# Tuning the side chains of a minibinder against cytohesin-2

This site on the SEC7 domain of human cytohesin-2 poses a problem of mixed chemistry. Its helices display nonpolar side chains close to acidic and other polar ones, so a partner must cover the greasy surface without stripping water from polar groups and leaving them unpaired. The binder here is a three-helix protein of 70 residues.

Target sequence: FNMDPKKGIQFLVENELLQNTPEEIARFLYKGEGLNKTAIGDYLGEREELNLAVLHAFVDLHEFTDLNLVQALRQFLWSFRLPGEAQKIDRMMEAFAQRYCLCNPGVFQSTDTCYVLSFAVIMLNTSLHN

Starting binder: SLSLPDQFESLTKELIEEMERNGHPNAPRLIRILQQMAAVWEEAVRRGMEPRHSRLHIEWIDIVIMRARR

Co-folded model of the target and the binder:
């Protein structure tokens, strides 16, 4: 399951242990019980239509209202580890930025501003000093 | 002259200042800062410092540059 999360989810759906909807899959990943955080990140970062829908449903489970950007990032990145592919990170961080701005209207002029600032916060935490 | 880690941190702080300066960040300046950040990371790799996930960081910076050009 943790080595191939797509097959693991397919197995659960086929055995009627998990409904095959983005919302139910997202709740399953959000609870994360017994799930490897790297596997969660890899699944959420896939470009396929179902995976994108699950990503957005997963992000929507997070409540960022009245959190500053650093607090929101800590909460979001607690649930999984960022995948090892830049395109996957980009999709996940765009979804995060959209949700943050929705939860905190008026804090940023655009979701692009939120995205780039989130990028900067992450880069400061993974600087060459590490 | 600053060490590579200090250069990267300084550039990252400049990035934050540019994003917070006005409602519209200056796109040429933003792209220049991001290009400099990539160059520092590439130099670290060239020196054999082998920063953790160095290829991933460079690739992600390149994506952010593409976003800034949109």
């Amino acid at each position: 399951f943790n080595m191939d999360p797509k097959k693991g989810i397919q197995f659960l759906v086929e055995n009627e242990l998990l409904q095959n909807t983005p919302e139910e899959i997202a709740r399953f990943l959000y609870k994360g019980e017994g799930l490897n955080k790297t596997a969660i990140g890899d699944y959420l970062g896939e470009r396929e239509e179902l995976n994108l829908a699950v990503l957005h449903a997963f992000v929507d489970l997070h409540e960022f209202t009245d959190l500053n950007l650093v607090q929101a990032l800590r909460q979001f990145l607690w649930s999984f580890r960022l995948p090892g592919e830049a395109q996957k990170i980009d999709r996940m961080m765009e979804a995060f930025a959209q949700r943050y701005c929705l939860c905190n209207p008026g804090v940023f002029q655009s979701t692009d501003t939120c995205y780039v600032l989130s990028f900067a916060v992450i880069m400061l935490n993974t600087s060459l000093h590490n | 002259s600053l060490s590579l880690p200090d250069q990267f941190e300084s550039l990252t702080k400049e990035l934050i200042e540019e994003m917070e300066r006005n409602g519209h960040p200056n796109a040429p300046r933003l792209i220049r800062i991001l290009q400099q950040m990539a160059a520092v990371w590439e130099e670290a790799v060239r020196r054999g410092m082998e920063p953790r996930h160095s290829r991933l960081h460079i690739e992600w910076i390149d994506i952010v540059i593409m976003r800034a050009r949109r």

Each mutant is made from, and ranked against, the best design so far, called the baseline. All substitutions are in the binder. Every structure and outcome is a computer prediction, and none is a measurement.

## 1. Glu59→Ile

The predicted effect of Glu59→Ile is to weaken binding greatly. On helix 3, the glutamate only grazes target Ala86, whereas isoleucine packs against it. Contacts also shift along helix 1, where binder Leu15 leaves target Val116. The local gain does not explain so large a loss, though the missing negative charge may matter. Glu59 stays.

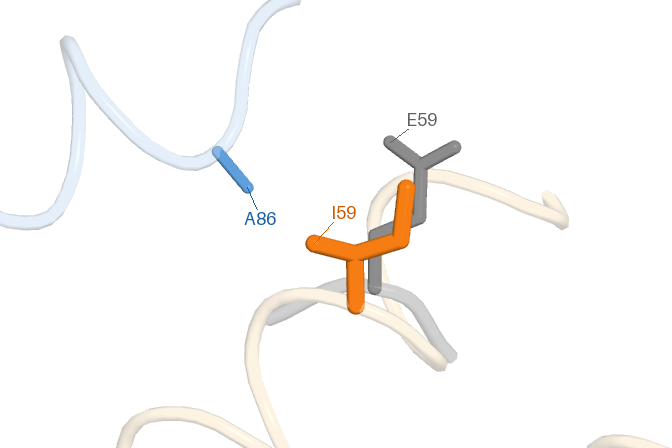
Glu59→Ile beside target Ala86, with the old side chain in gray, the new one in orange and the target's residues in blue. The close-ups each come from a single predicted structure, whose polar contacts are dashed; the text counts only contacts that most of the models share.

## 2. Met19→Leu and Ala44→Met

Swapped into the baseline, Met19→Leu and Ala44→Met impair predicted binding. Met19, on helix 1, lies across target Thr113, Val116 and Leu117, and the shorter, branched leucine no longer reaches Thr113. On helix 2, Ala44 rests against target Leu128, while methionine finds no lasting partner. Either loss could contribute, and the pair is dropped.

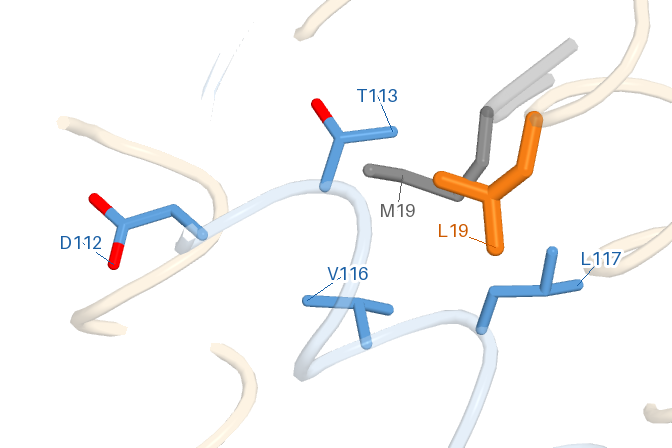
Met19→Leu with target Asp112, Thr113, Val116 and Leu117.

## 3. Phe8→Leu and Ile16→Phe

Phe8→Leu with Ile16→Phe is expected to make a tighter binder than the baseline. Both sit on helix 1. Leu8 gives up most of the phenylalanine's contact with target Met123. Phe16 keeps the isoleucine's contacts with target Leu117 and Ala120 and extends to Val121 and Leu124. A broad ring plausibly suits this nonpolar patch, but this mutant cannot divide the credit. Both substitutions enter the baseline.

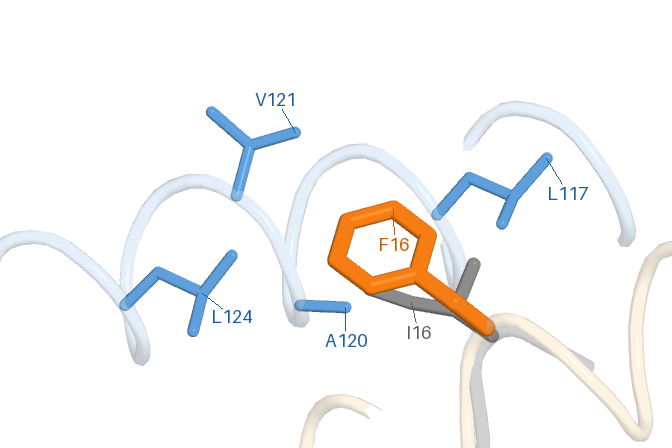
Ile16→Phe with target Leu117, Ala120, Val121 and Leu124.

## 4. Ala44→Met and Glu50→Asn

What Ala44→Met and Glu50→Asn do to modelled binding is strengthen it. In this baseline, Ala44 only brushes target Leu128, and the loop residue Glu50 skims target Ser127 and Asn130. Neither replacement stays in touch with the target, so direct contacts do not explain the gain. The binder may settle differently, since its Val64 now meets target Val116 and its Arg67 adds packing against target Asp112, while some other contacts lapse. Both substitutions are carried forward.

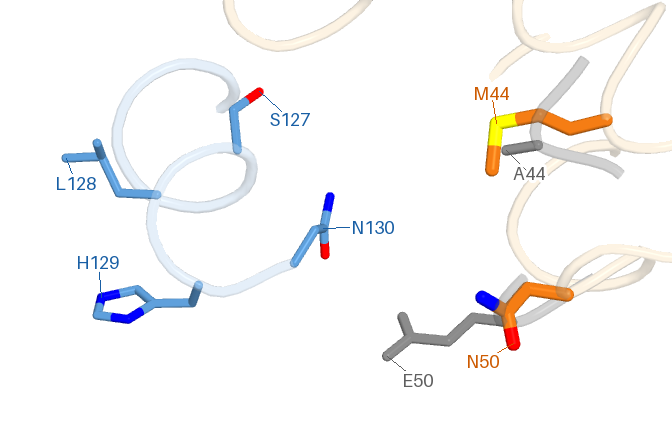
Glu50→Asn and Ala44→Met with target Ser127, Leu128, His129 and Asn130.

## 5. His24→Thr and Ala68→Leu

Introduced into the baseline, His24→Thr and Ala68→Leu leave predicted binding about the same. The loop histidine has no steady partner, and threonine just reaches target Gln109. On helix 3, leucine turns alanine's glancing contact with target Val116 into real packing. Losses elsewhere, including binder Trp60 against target Ile122, may offset this. Neither substitution is kept.

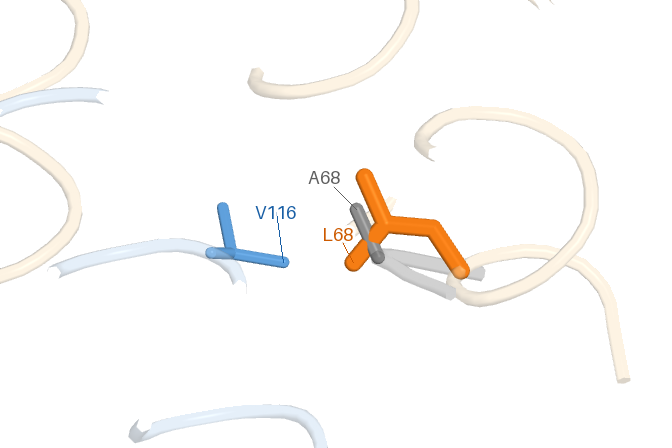
Ala68→Leu beside target Val116.

## 6. Glu59→Gln

Glu59→Gln is predicted to make a looser binder than the baseline. Both side chains merely graze target Ala86, though packing shifts elsewhere. Glutamine has nearly the shape of glutamate but no charge. Since isoleucine also fares poorly here, the charge may be useful, perhaps through longer-range electrostatics or by steadying the binder's own helix. Glu59 is retained.

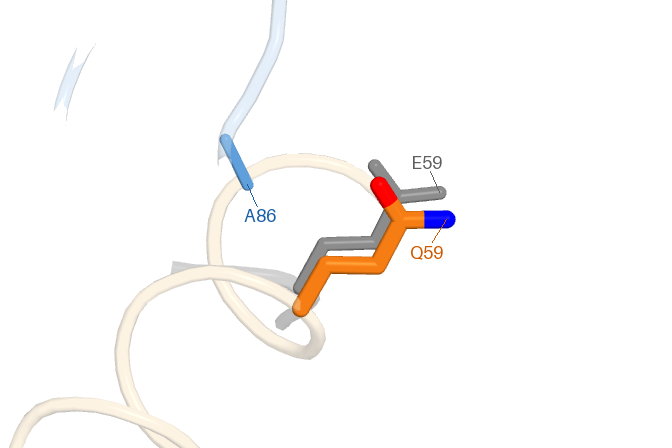
Glu59→Gln beside target Ala86.

## 7. Leu8→Phe and Glu59→Gln

The computed effect of Leu8→Phe with Glu59→Gln is to weaken binding sharply. Leu8 has no steady target contact, and phenylalanine restores packing against target Met123. Position 59 still only brushes target Ala86. The pair fares worse than Glu59→Gln alone, suggesting that the ring carries a cost in this setting despite its added contact. The baseline stands.

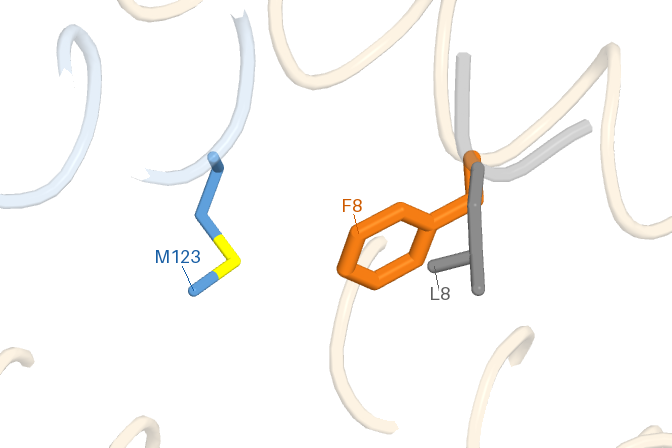
Leu8→Phe beside target Met123.

## 8. Met19→Leu and Trp41→Leu

Placed in the baseline, Met19→Leu and Trp41→Leu impair modelled binding. Leu19 again falls short of target Thr113. On helix 2, Trp41 covers target Phe119 and Met123, and the smaller leucine holds neither. Both mutants containing Leu19 lose ground, which fits a need for methionine's reach, although neither tests it alone. The pair is discarded.

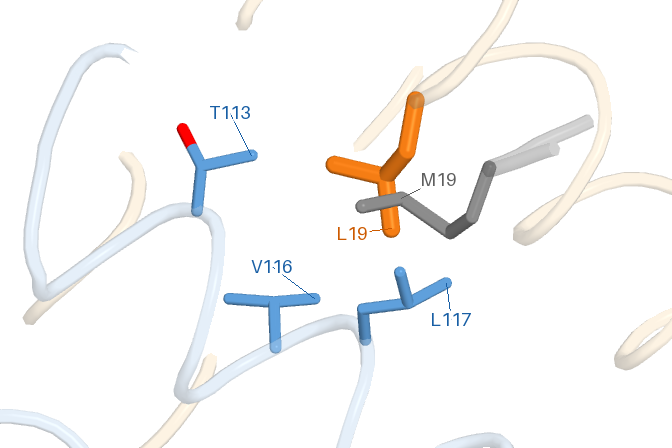
Met19→Leu with target Thr113, Val116 and Leu117.

## 9. Thr12→Ser and Glu20→Tyr

Thr12→Ser with Glu20→Tyr is expected to make the binder neither tighter nor looser. On helix 1, serine lacks threonine's methyl group and loses target Met123 while keeping Leu124. Position 20 has no lasting target contact as either glutamate or tyrosine, so the added ring goes unused. The changes appear tolerated together but are not adopted.

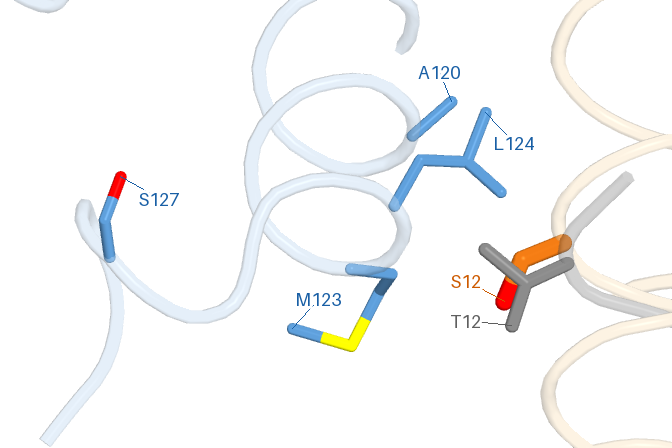
Thr12→Ser with target Ala120, Met123, Leu124 and Ser127.

## 10. Gly23→His and Leu56→Tyr

What Gly23→His and Leu56→Tyr do to predicted binding is weaken it greatly. Leu56, on helix 3, fits against target Gly84, Glu85, Ala86 and Ile89, where a loop runs into a helix. Tyrosine retains only Gly84 and Ile89. In the binder's loop, Gly23 skims target Thr113, whereas histidine hydrogen-bonds to the backbone of target Val107. A poorly fitting tyrosine, or the loss of glycine's backbone freedom, may outweigh that bond. Neither change is kept.

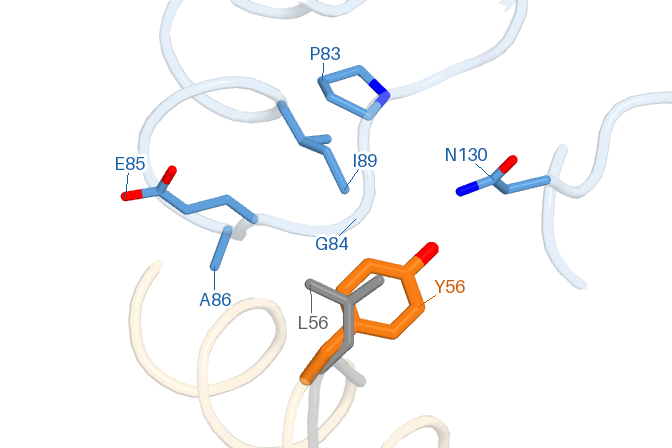
Leu56→Tyr with target Pro83, Gly84, Glu85, Ala86 and Ile89.

## 11. Trp60→Phe and Ile63→Leu

Swapped into the baseline, Trp60→Phe and Ile63→Leu severely impair computed binding. Trp60, on helix 3, nestles among target Ile89, Phe119, Ile122 and Met123 and hydrogen-bonds to Tyr115. Phenylalanine lacks the indole NH and loses that bond, along with target Ile122 and Met123, although it picks up other neighbors. Leu63 keeps isoleucine's contacts with target Ala86 and Asp90, so position 60 is the likelier cause, though it is not isolated. The baseline is unchanged.

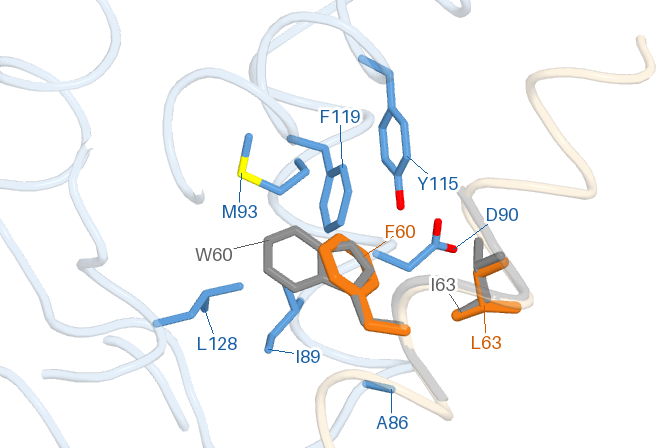
Trp60→Phe and Ile63→Leu with target Ala86, Ile89, Asp90, Tyr115 and Phe119.

## 12. Lys13→Ile and Leu56→Trp

Lys13→Ile with Leu56→Trp is predicted to make a much looser binder. Position 13, on helix 1, only grazes target Leu124 with either side chain. Trp56 keeps target Ile89 but loses leucine's hold on Gly84, Glu85 and Ala86. Together with the tyrosine mutant, this suggests that large rings fit badly against this turn, though each comes with a second substitution. The mutant is set aside.

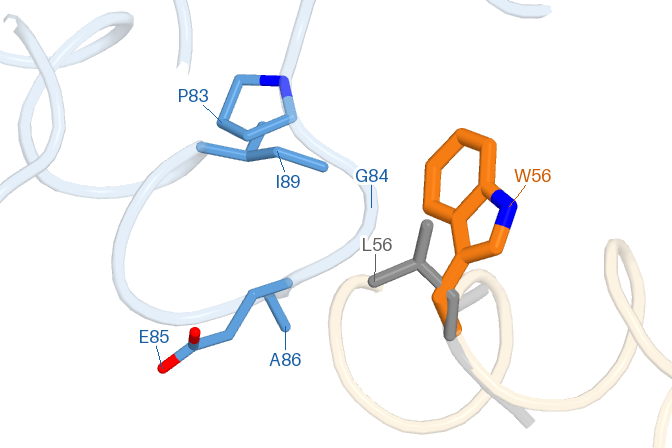
Leu56→Trp with target Pro83, Gly84, Glu85, Ala86 and Ile89.

## 13. His24→Thr

His24→Thr on its own leaves modelled binding essentially as it is. Where histidine has no steady partner, threonine packs against target Gln109 and hydrogen-bonds to it. An exposed hydrogen bond often gains little because it replaces bonds to water, which may be the case here. Binder Trp60 also slips off target Met123. His24 remains.

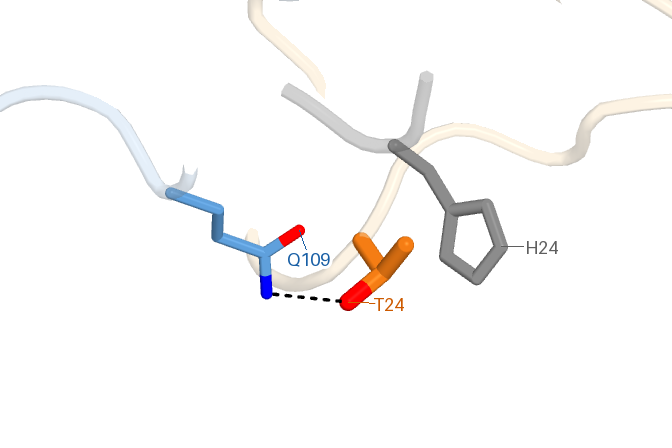
His24→Thr beside target Gln109.

## 14. Pro25→Asn

Introduced into the baseline, Pro25→Asn boosts predicted binding. The loop proline only brushes target Thr113, whereas asparagine hydrogen-bonds to target Gln109. Binder His24 now engages too, packing against target Asp112 and Thr113 and hydrogen-bonding to Thr113 and, through backbone, Gln109. Since a bond to Gln109 brings no net gain in the previous mutant, the benefit may come from removing proline's constraint and letting the whole loop settle. Asn25 joins the baseline.

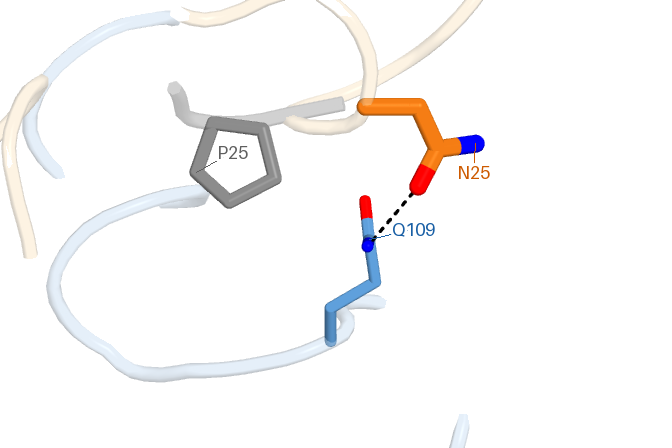
Pro25→Asn beside target Gln109, with the old binder laid onto the new pose.

## 15. His24→Thr and Trp60→Ile

The predicted effect of His24→Thr with Trp60→Ile is to weaken binding greatly. Ile60 touches target Ala86, Ile89 and Phe119 but gives up Ile122, Met123 and the hydrogen bond to Tyr115, echoing the losses with phenylalanine. Thr24 keeps target Thr113 and adds Val116 while losing Gln109 and Asp112. The missing tryptophan is the main suspect, but His24 now has contacts to lose, so its replacement may no longer be neutral. Neither is adopted.

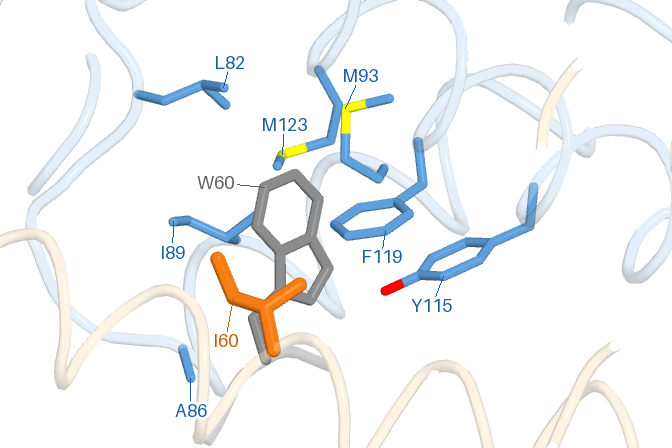
Trp60→Ile with target Ala86, Ile89, Tyr115, Phe119 and Met123.

## 16. Ile63→Lys

Ile63→Lys is expected to make the binder neither tighter nor looser than the baseline. Isoleucine, on helix 3, rests against target Ala86 and Asp90, and lysine keeps only Asp90. No salt bridge appears, a reminder that placing opposite charges close together does not ensure that they pair. Ile63 stays.

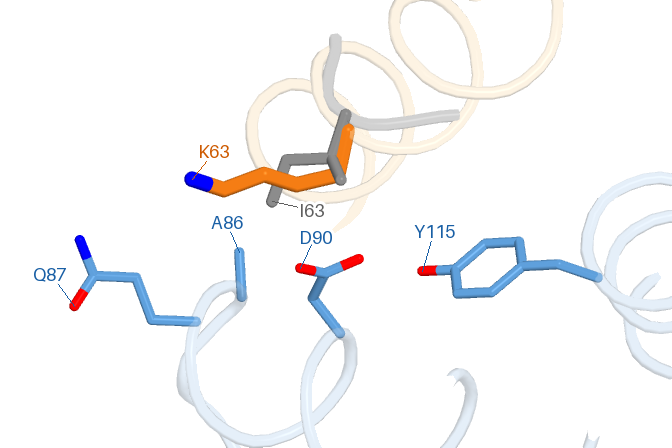
Ile63→Lys with target Ala86, Gln87, Asp90 and Tyr115.

## 17. Arg67→Leu

Swapped into the baseline, Arg67→Leu severely impairs predicted binding. From helix 3, arginine forms salt bridges with target Asp90, Glu94 and Asp112 and lies against Tyr115. The leucine mutant cannot be placed on the target with confidence, so its contacts are unknown. A short, neutral side chain cannot pair with this acidic cluster, which suggests that the arginine anchors the complex. Arg67 is retained.

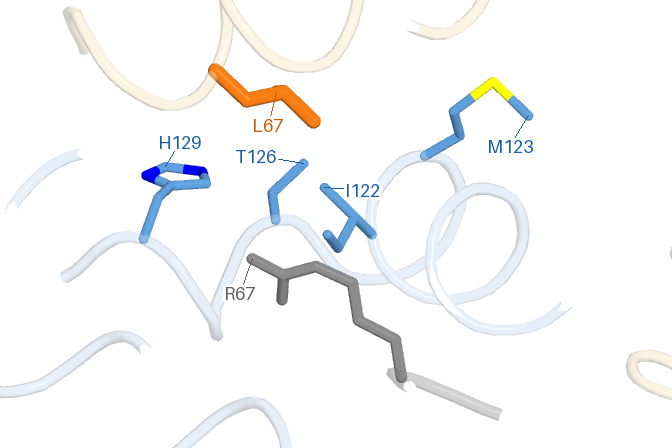
Arg67→Leu with target Ile122, Met123, Thr126 and His129, the old binder laid onto the new pose.

## The resulting design

The best design is mutant 14, which carries Phe8→Leu, Ile16→Phe, Pro25→Asn, Ala44→Met and Glu50→Asn. Its predicted binding is far better than that of the start, and its interface is modelled with confidence.

Final binder: SLSLPDQLESLTKELFEEMERNGHNNAPRLIRILQQMAAVWEEMVRRGMNPRHSRLHIEWIDIVIMRARR

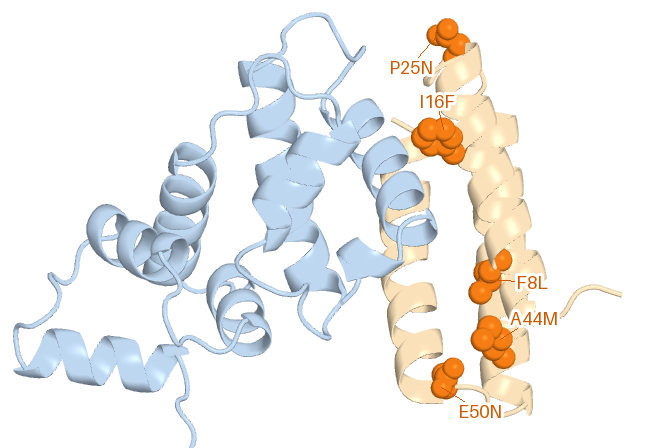
The whole final complex, with the target in pale blue, the binder in pale orange and the side chains that differ from the start as orange spheres.

## What this target wants from a binder

On binder helix 3, the predictions favor arginine at 67 to meet the target's acidic cluster, and glutamate at 59 despite its scant contact. Paired substitutions also point to tryptophan at 60, which combines broad packing with a hydrogen bond to target Tyr115, and to a compact leucine at 56 against the target's turn around Gly84.

On helices 1 and 2, they favor nonpolar side chains with enough reach to cover the target helix from Thr113 to Leu124: binder Phe16 (accompanied by the smaller Leu8), Met19 and Trp41, all judged from paired changes. In the binder's loop, they favor asparagine over proline at 25, within reach of target Gln109. Binder Met44 and Asn50 help as a pair, apparently indirectly, while positions 12, 20, 63 and 68 tolerate the changes made in the neutral mutants.

The predictions argue against removing the binder's charge at 59 or 67, placing bulky rings at 56, and shortening the side chains at 19, 41 or 60. They favor designs that preserve this combination of charge pairing and close nonpolar fit over those that merely add a contact.